# Fitting a minibinder to an AMP-binding enzyme

The target was an AMP-binding enzyme from Nonomuraea angiospora, possibly just one domain of the full protein.

Target sequence: MKDVVRRAGENVSCQEVEAVLRDQPGVLDAAVIPRPDPIRGEEVWAFLQVEEVPTQPHLVRERAEAVLRGAREALARHKLPRYVSLVDRFERTPTERIVKRRLAERGEQVPTYDFGERR

The site combined nonpolar surface with many charged side chains. It included the target's Met1 and Lys2, a proline-rich stretch from Ile33 to Pro38 with Glu42 and Trp45 nearby, and a helix bearing Arg101, Ala104, Glu105, Glu108 and Gln109. Beyond that helix lay Val110 to Tyr113 and a patch around Pro57.

The binder was an 81-residue miniprotein with an N-terminal loop and three helices.

Starting sequence: QRFLTIREEMAEGQRRYPGDPELQRLYREEQEAREEYRRFYAQNEDADEEEFYPYYVRKFLAYQAYMRALRELRERERRRQ

Structure prediction before any mutation:
Amino acid sequence: MKDVVRRAGENVSCQEVEAVLRDQPGVLDAAVIPRPDPIRGEEVWAFLQVEEVPTQPHLVRERAEAVLRGAREALARHKLPRYVSLVDRFERTPTERIVKRRLAERGEQVPTYDFGERR
Amino acid sequence: QRFLTIREEMAEGQRRYPGDPELQRLYREEQEAREEYRRFYAQNEDADEEEFYPYYVRKFLAYQAYMRALRELRERERRRQ
């Protein structure tokens, strides 16, 4: 997966967003991939590794909101994730890099919150 | 947010509107696109982004078409009430 999200004609660095998200309380690791969007071209989709993944939708929302509240202090609004998925672990290469090419499919099956336009 | 996952929300659409022909057609198309994406992965572990990204886009657009139809059905039902 490429390391750039092209959102509404602007390039958003996945590494920049990941670094900010990794610094948030309760986030053990983070990965960002582009998600196709009919209006913006692509949107920012973040996967957050947390110690215990909530099993109720409102807790997923609350966790995502808390993380973005912190991330707003370090990221311009257009760089904030629209979609936040929560995972208990990432698939990794032998060199410990997160395997991003499988995240899109996995993201359909893990708790995910869509902020919509309200980021 | 009423659903934990994307797959759960799509499944609810199947349970709530099992007789809607367009929703059922879009569901089948989404399943086919998703399976094709999965199959591409299984056969092409070393593919670069240019090779797999079209499959990713197709899968996601099929999902969006399903969700748009589902949203329209929900909206229509809500207005009746």

A script chose the substitutions, and each design was built on, and compared with, the best sequence so far, called the baseline. All structures and binding outcomes here were predicted by computation, and none came from an assay.

## The target helix and the proline-rich stretch

The sequence containing Ile6 to Pro and Tyr41 to Ser was predicted to bind more loosely than the starting design. Ile6, in the binder's first helix, had rested against target Glu108, and Tyr41, in the second, against target Arg101 and Arg102. The variant could not be placed reliably. Proline lacks a backbone NH and serine is much smaller than tyrosine, so either might have been responsible.

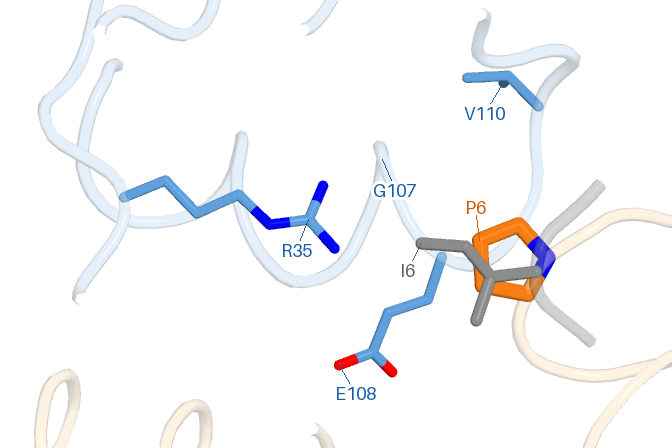
Binder Ile6 to Pro is shown near target Arg35, Glu108 and Val110, with the old side chain gray, the new one orange and target residues blue. Throughout, dashed lines are the polar contacts of just the one model drawn; the text follows the consensus of the predictions, so the two can differ.

After Ile6 to Val and Tyr56 to Trp, the binder was expected to bind more loosely. Tyr56, in the third helix, had touched target Met1, Pro34, Pro36 and Ala104 and hydrogen-bonded to the Pro34 backbone. Tryptophan is bulkier and has no hydroxyl, but no dependable pose emerged, and its effect could not be separated from valine's. The starting design remained the baseline.

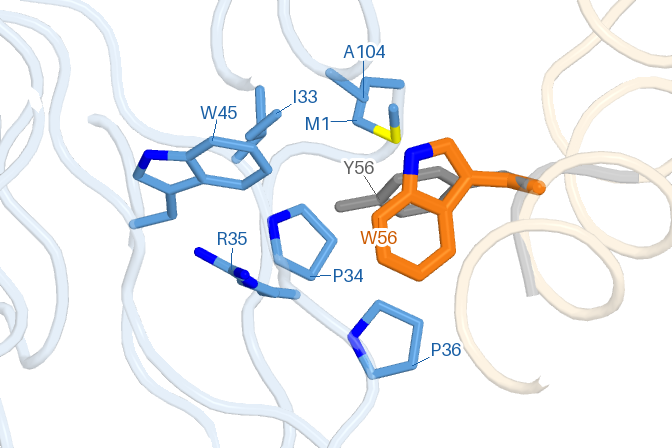
Binder Tyr56 to Trp is laid onto the earlier pose, among target Met1, Pro34, Pro36 and Ala104.

The predicted grip of the Tyr37 to Trp variant tightened greatly. In the binder's second helix, tyrosine had hydrogen-bonded to the backbone of target Arg101, whereas tryptophan lay against target Ala104 and Glu105. Alanine's small side chain leaves room on a helix surface, and covering it with a broad ring probably outweighed the lost bond. Although binder Gln1 lost touch with target Pro57, this design became the baseline.

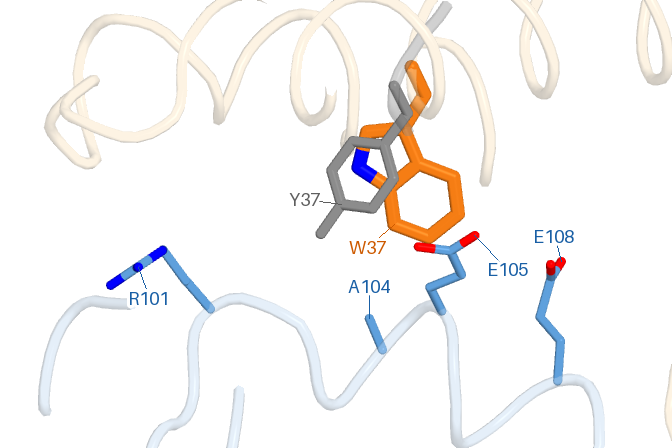
Binder Tyr37 to Trp is shown beside target Arg101, Ala104, Glu105 and Glu108.

When Phe60 to Arg was modeled, the complex was strongly destabilized. Phe60, in the third helix, had nestled against target Arg35, Pro36 and Trp45. The variant had no trustworthy pose, but a plausible reading is that it sacrificed nonpolar packing while bringing a positive charge toward the target's own arginine.

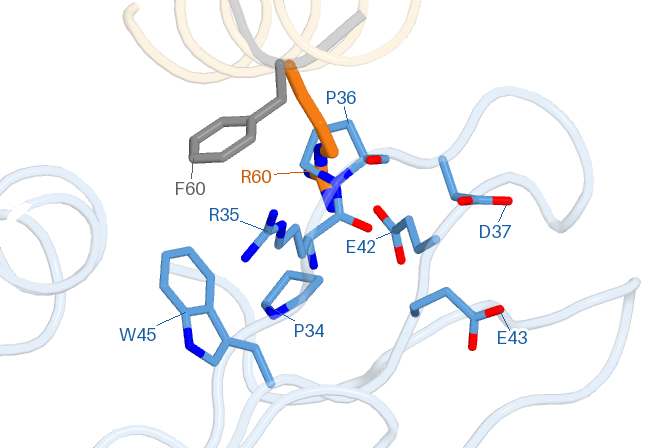
Binder Phe60 to Arg is laid onto the earlier pose, near target Arg35, Pro36 and Trp45.

The Thr5 to Ser variant behaved in the predictions as a much weaker binder. In the N-terminal loop, threonine had contacted target Gln109 and Val110, while serine kept only Gln109. The two side chains differ by a methyl group, which suggests that this small piece of nonpolar surface mattered, perhaps also by restraining the loop.

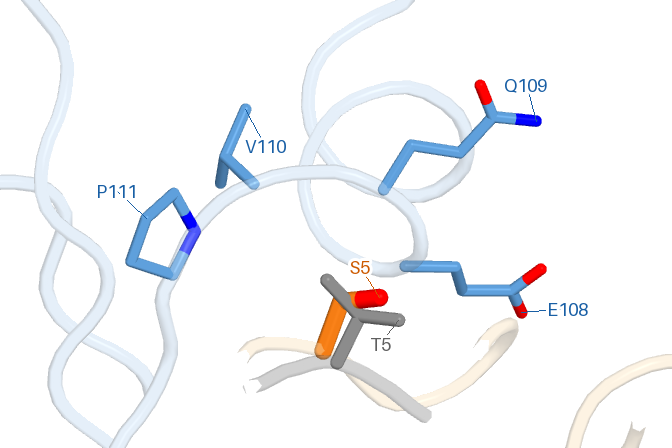
Binder Thr5 to Ser is shown beside target Gln109, Val110 and Pro111.

## Around target Arg101 and Met1

The sequence containing Glu45 to Arg was predicted to bind far more loosely. Glu45, in the loop between the binder's second and third helices, had only grazed target Arg101, and the variant could not be positioned with confidence. The contacts did not explain so large a loss, though reversing a charge near target arginines may have introduced repulsion.

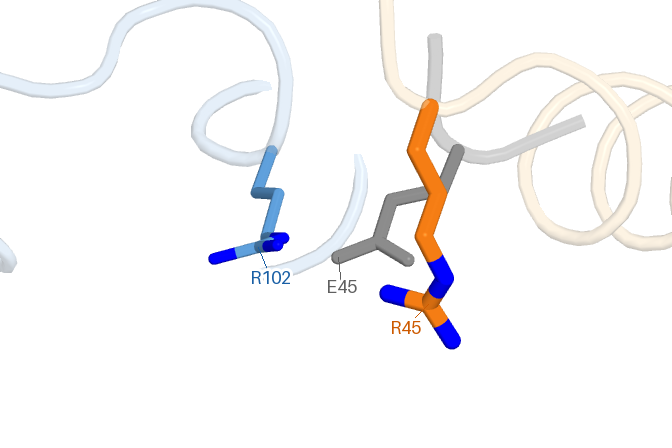
Binder Glu45 to Arg is shown with target Arg102.

After Phe52 to Met, the binder was expected to hold the target much more loosely. The ring of Phe52, in the third helix, had pressed against target Met1 and Arg101, and no reliable pose was found without it. Methionine is also nonpolar, so the flat, rigid shape of the ring may have been what counted.

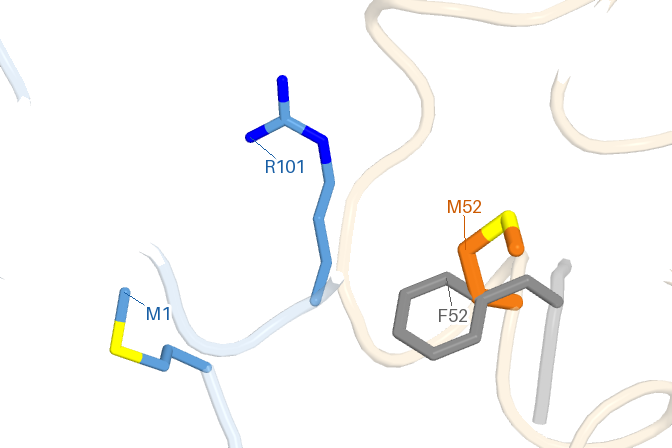
Binder Phe52 to Met is shown with target Met1 and Arg101.

The computed grip of the Tyr41 to Thr variant loosened. Tyrosine had leaned on target Arg101 and hydrogen-bonded to its backbone, but threonine made no lasting contact, and binder Glu49 also slipped from target Met1. Threonine retains a hydroxyl, though probably on too short a side chain to span the gap.

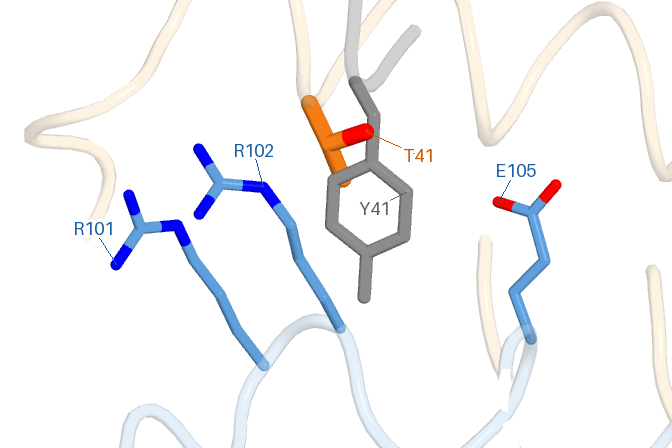
Binder Tyr41 to Thr is shown near target Arg101, Arg102 and Glu105.

When Phe52 to Tyr was modeled, the complex was greatly destabilized. The packing against target Met1 and Arg101 disappeared, with no stable contact in its place. The added hydroxyl may have lacked room or a polar partner. Taken with the methionine result, this suggested a position sensitive to both shape and polarity.

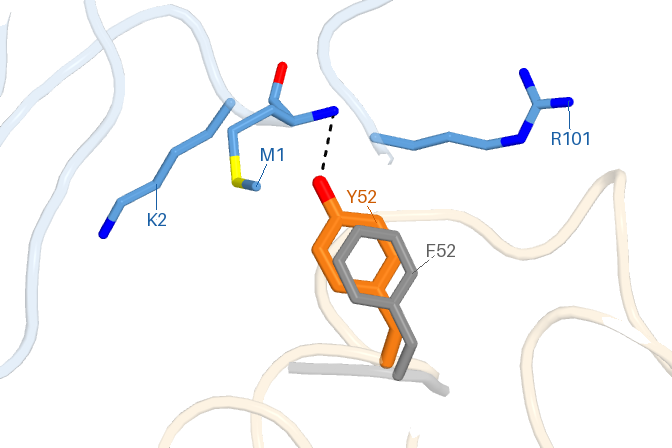
Binder Phe52 to Tyr is shown near target Met1, Lys2 and Arg101.

## Polar contacts across the site

The Gln64 to Asp variant behaved as a much improved binder in the predictions. This third-helix position kept its contact with target Pro38 and gained a salt bridge to target Arg35, while binder Phe60 gained packing against target Ala104. The aspartate also sat near the like-charged target Asp37, but the attraction apparently outweighed that cost. Asp64 joined Trp37 in the baseline.

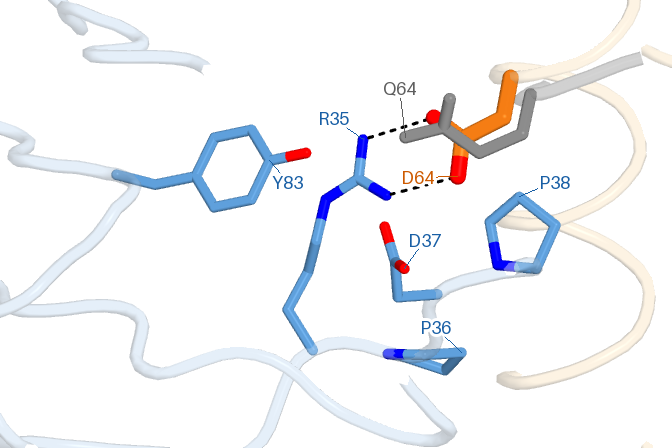
Binder Gln64 to Asp is shown beside target Arg35, Asp37 and Pro38.

The sequence containing Gln1 to Trp was predicted to bind less tightly. At the binder's N-terminus, glutamine had touched target Pro57 and Tyr113 and hydrogen-bonded to the backbone of target Thr112. Tryptophan lay against target Arg61 instead, and binder Phe60 lost target Ala104. The new contact seemed a poor exchange for those surrendered.

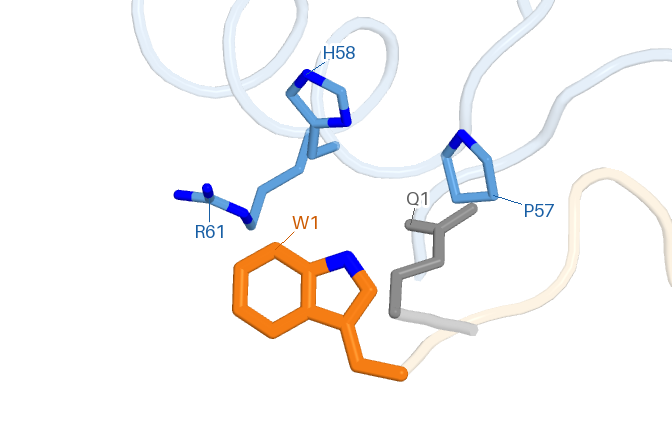
Binder Gln1 to Trp is shown near target Pro57, His58 and Arg61, with the old binder laid onto the new pose.

After Tyr53 to Phe, binding was expected to weaken. From the third helix, tyrosine had hydrogen-bonded to target Glu42, which phenylalanine scarcely reached. Because this substitution removed only the hydroxyl, it was fairly direct evidence for the value of a hydrogen-bond donor facing that carboxylate.

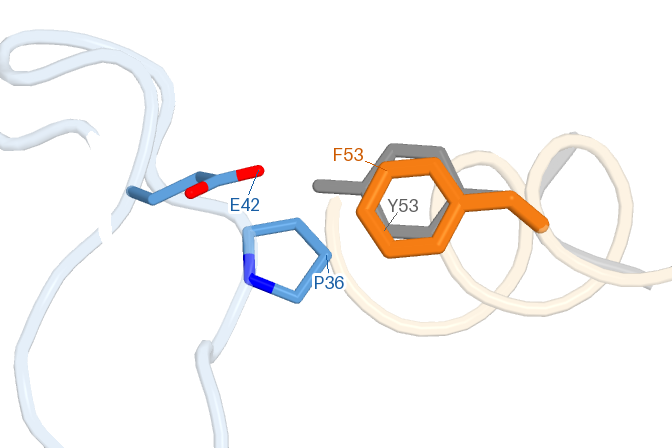
Binder Tyr53 to Phe is shown with target Pro36 and Glu42.

The predicted grip of the variant with Tyr41 to Asn and Glu45 to Pro tightened. Where tyrosine had engaged target Arg101, asparagine hydrogen-bonded to both Arg101 and target Glu105 and packed against the latter. An amide can donate and accept hydrogen bonds, which may suit these oppositely charged neighbors. Pro45 only brushed Arg101, losing the backbone hydrogen bond that Glu45 had made in the baseline. Binder Phe52 gained contact with target Arg101, while binder Phe60 lost target Ala104. Neither substitution was tried alone, so neither could claim the gain, and both entered the baseline.

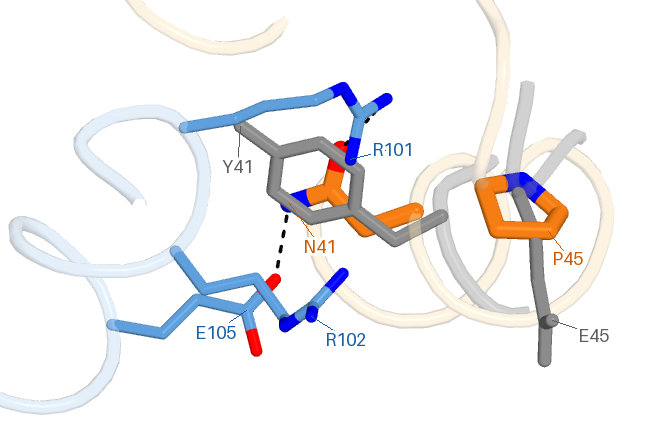
Binder Tyr41 to Asn and Glu45 to Pro are shown with target Arg101, Arg102 and Glu105.

## Around target Pro57, Glu108 and Arg35

The Phe3 to Ala variant was predicted to be about equivalent to the baseline. Both side chains, in the N-terminal loop, merely skimmed target Pro57, so the ring probably contributed little. Binder Gln1 lost contact with target Tyr113, and binder Arg38 its salt bridge to target Glu105, without evident cost. Phe3 was retained.

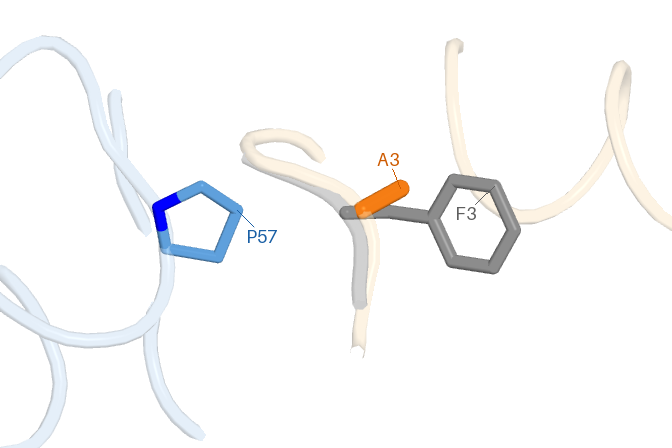
Binder Phe3 to Ala is shown near target Pro57.

The sequence containing Arg7 to Lys bound more loosely in the predictions. Arg7, in the first helix, had lain along target Glu108 and formed a salt bridge with it, whereas lysine hardly touched it. Binder Arg38 picked up a bridge to that glutamate, but binder Arg34 lost its packing there. Positive charge alone was apparently not enough without arginine's reach and broad guanidinium group.

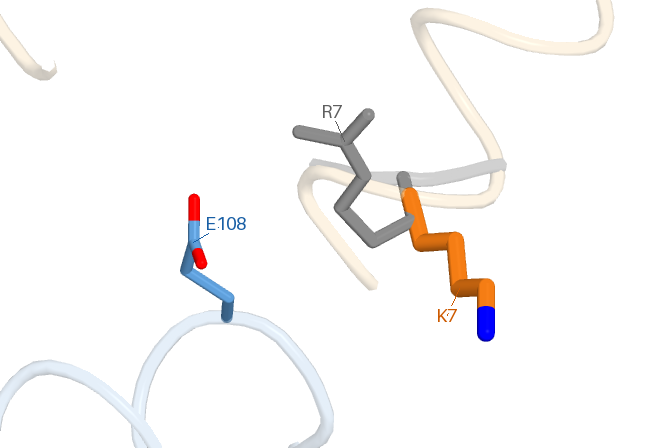
Binder Arg7 to Lys is shown beside target Glu108.

After Ile6 to Met, the binder was expected to bind more tightly. Methionine kept the packing against target Glu108, added a backbone-to-backbone hydrogen bond with it, and reached target Trp45, probably because it is longer and unbranched. Binder Arg7 also gained a backbone bond to Glu108, and binder Arg38 settled against target Glu105, although binder Gln1 lost its bond to target Thr112. Met6 was carried forward.

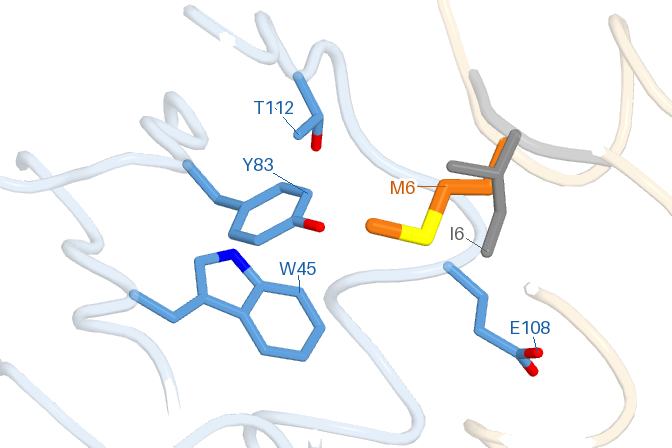
Binder Ile6 to Met is shown among target Trp45, Tyr83, Glu108 and Thr112.

The modeled grip of the Asp64 to Leu variant loosened sharply. Leucine still touched target Pro38 but could not form the salt bridge to target Arg35. Binder Met6, Arg34 and Arg38 also lost packing against target Trp45, Glu108 and Glu105, respectively. Since glutamine, aspartate and leucine all reached the proline, aspartate's advantage most likely lay in its charge.

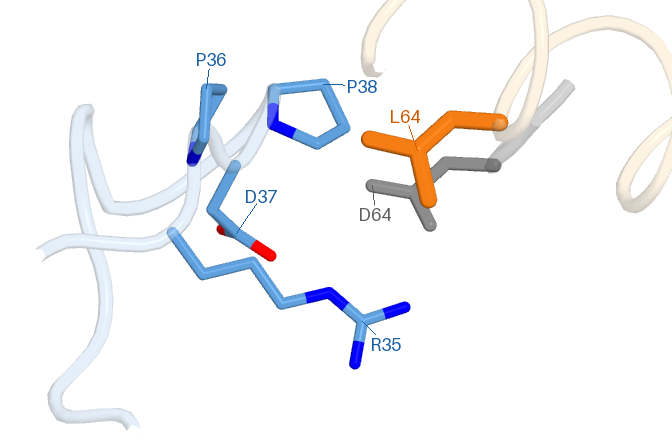
Binder Asp64 to Leu is shown beside target Arg35, Asp37 and Pro38.

When Arg7 to Tyr was modeled, the complex was destabilized. Tyrosine packed against target Glu108 and hydrogen-bonded to it, but the salt bridge and backbone bond were gone. The neighboring loop changed partners too: binder Phe3 engaged target Thr55, Val110 and Pro111, while binder Leu4 left target Thr55, Gln56 and Pro57. As with lysine, the replacement contacts seemed unable to make up for arginine's.

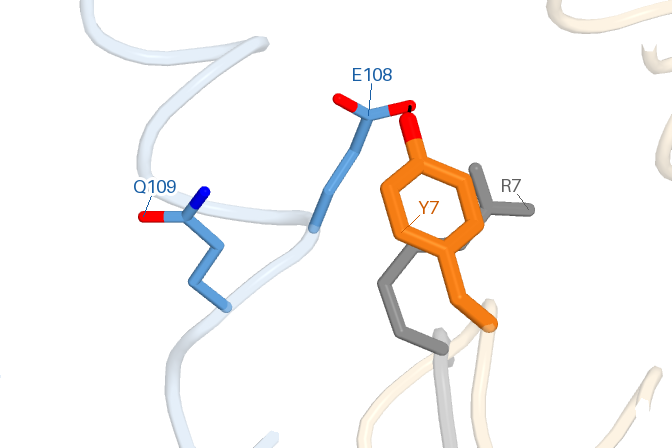
Binder Arg7 to Tyr is shown with target Glu108 and Gln109.

The Arg2 to Lys variant behaved in the predictions much like the baseline. Either side chain at this loop position made only glancing contact with target Pro57, and the charge was preserved, so there was presumably little to gain or lose. The substitution was not kept.

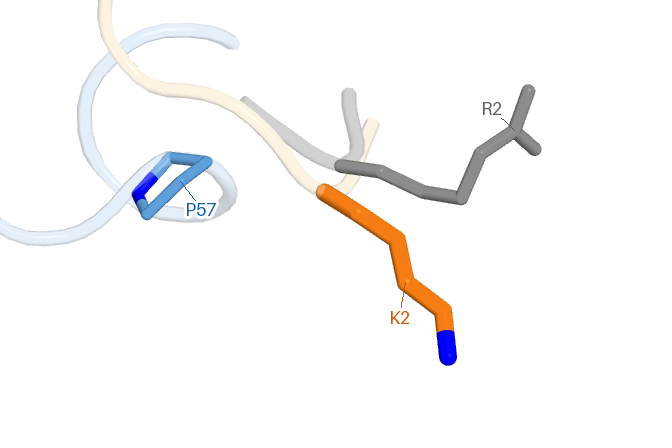
Binder Arg2 to Lys is shown near target Pro57.

## The assembled interface

The best design overall combined Ile6 to Met, Tyr37 to Trp, Tyr41 to Asn, Glu45 to Pro and Gln64 to Asp. It was predicted to bind far better than the starting design, and its interface was modeled with confidence.

Final sequence: QRFLTMREEMAEGQRRYPGDPELQRLYREEQEAREEWRRFNAQNPDADEEEFYPYYVRKFLAYDAYMRALRELRERERRRQ

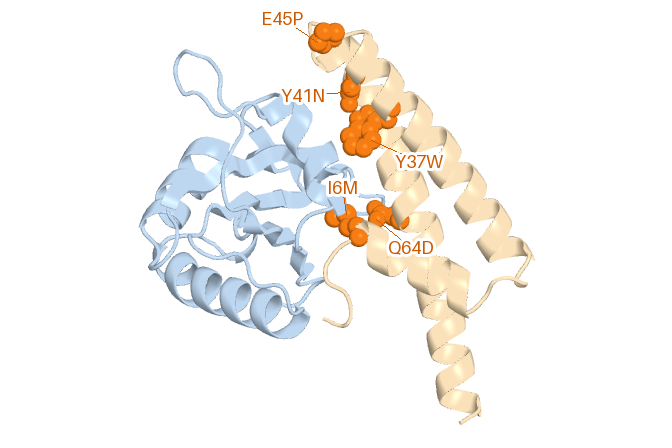
The whole final complex is shown with the target pale blue, the binder pale orange and the side chains that differ from the start as orange spheres.

Along the target helix, the predictions favored a broad aromatic ring at binder position 37, covering target Ala104 and Glu105. They favored arginine at position 7, facing target Glu108, which also formed salt bridges with binder Arg34 and Lys59. At position 6 they preferred a long, flexible nonpolar side chain that reached target Trp45. Binder Asn41 and Pro45 were favored as a pair, and in the final model the backbone of binder Asn44, Pro45 and Ala47 hydrogen-bonded to target Arg101.

On the binder's third helix, the predictions favored phenylalanine at position 52 against target Met1 and Arg101, a tyrosine hydroxyl at 53 for target Glu42, phenylalanine at 60 against the proline-rich stretch, and a negative charge at 64 for target Arg35. In the N-terminal loop, threonine was preferred to serine at position 5, while positions 2 and 3 tolerated the changes tried. Binder Leu4 and Tyr56 also packed against the target and bonded to its backbone, though neither was changed on its own.

The predictions argued against placing arginine near the target's own arginines, as at binder positions 45 and 60, and against trading the contacts of Gln1 for a bulky ring. They also warned against assuming that a similar side chain will do: at binder positions 5, 7, 52 and 53, even conservative substitutions weakened predicted binding.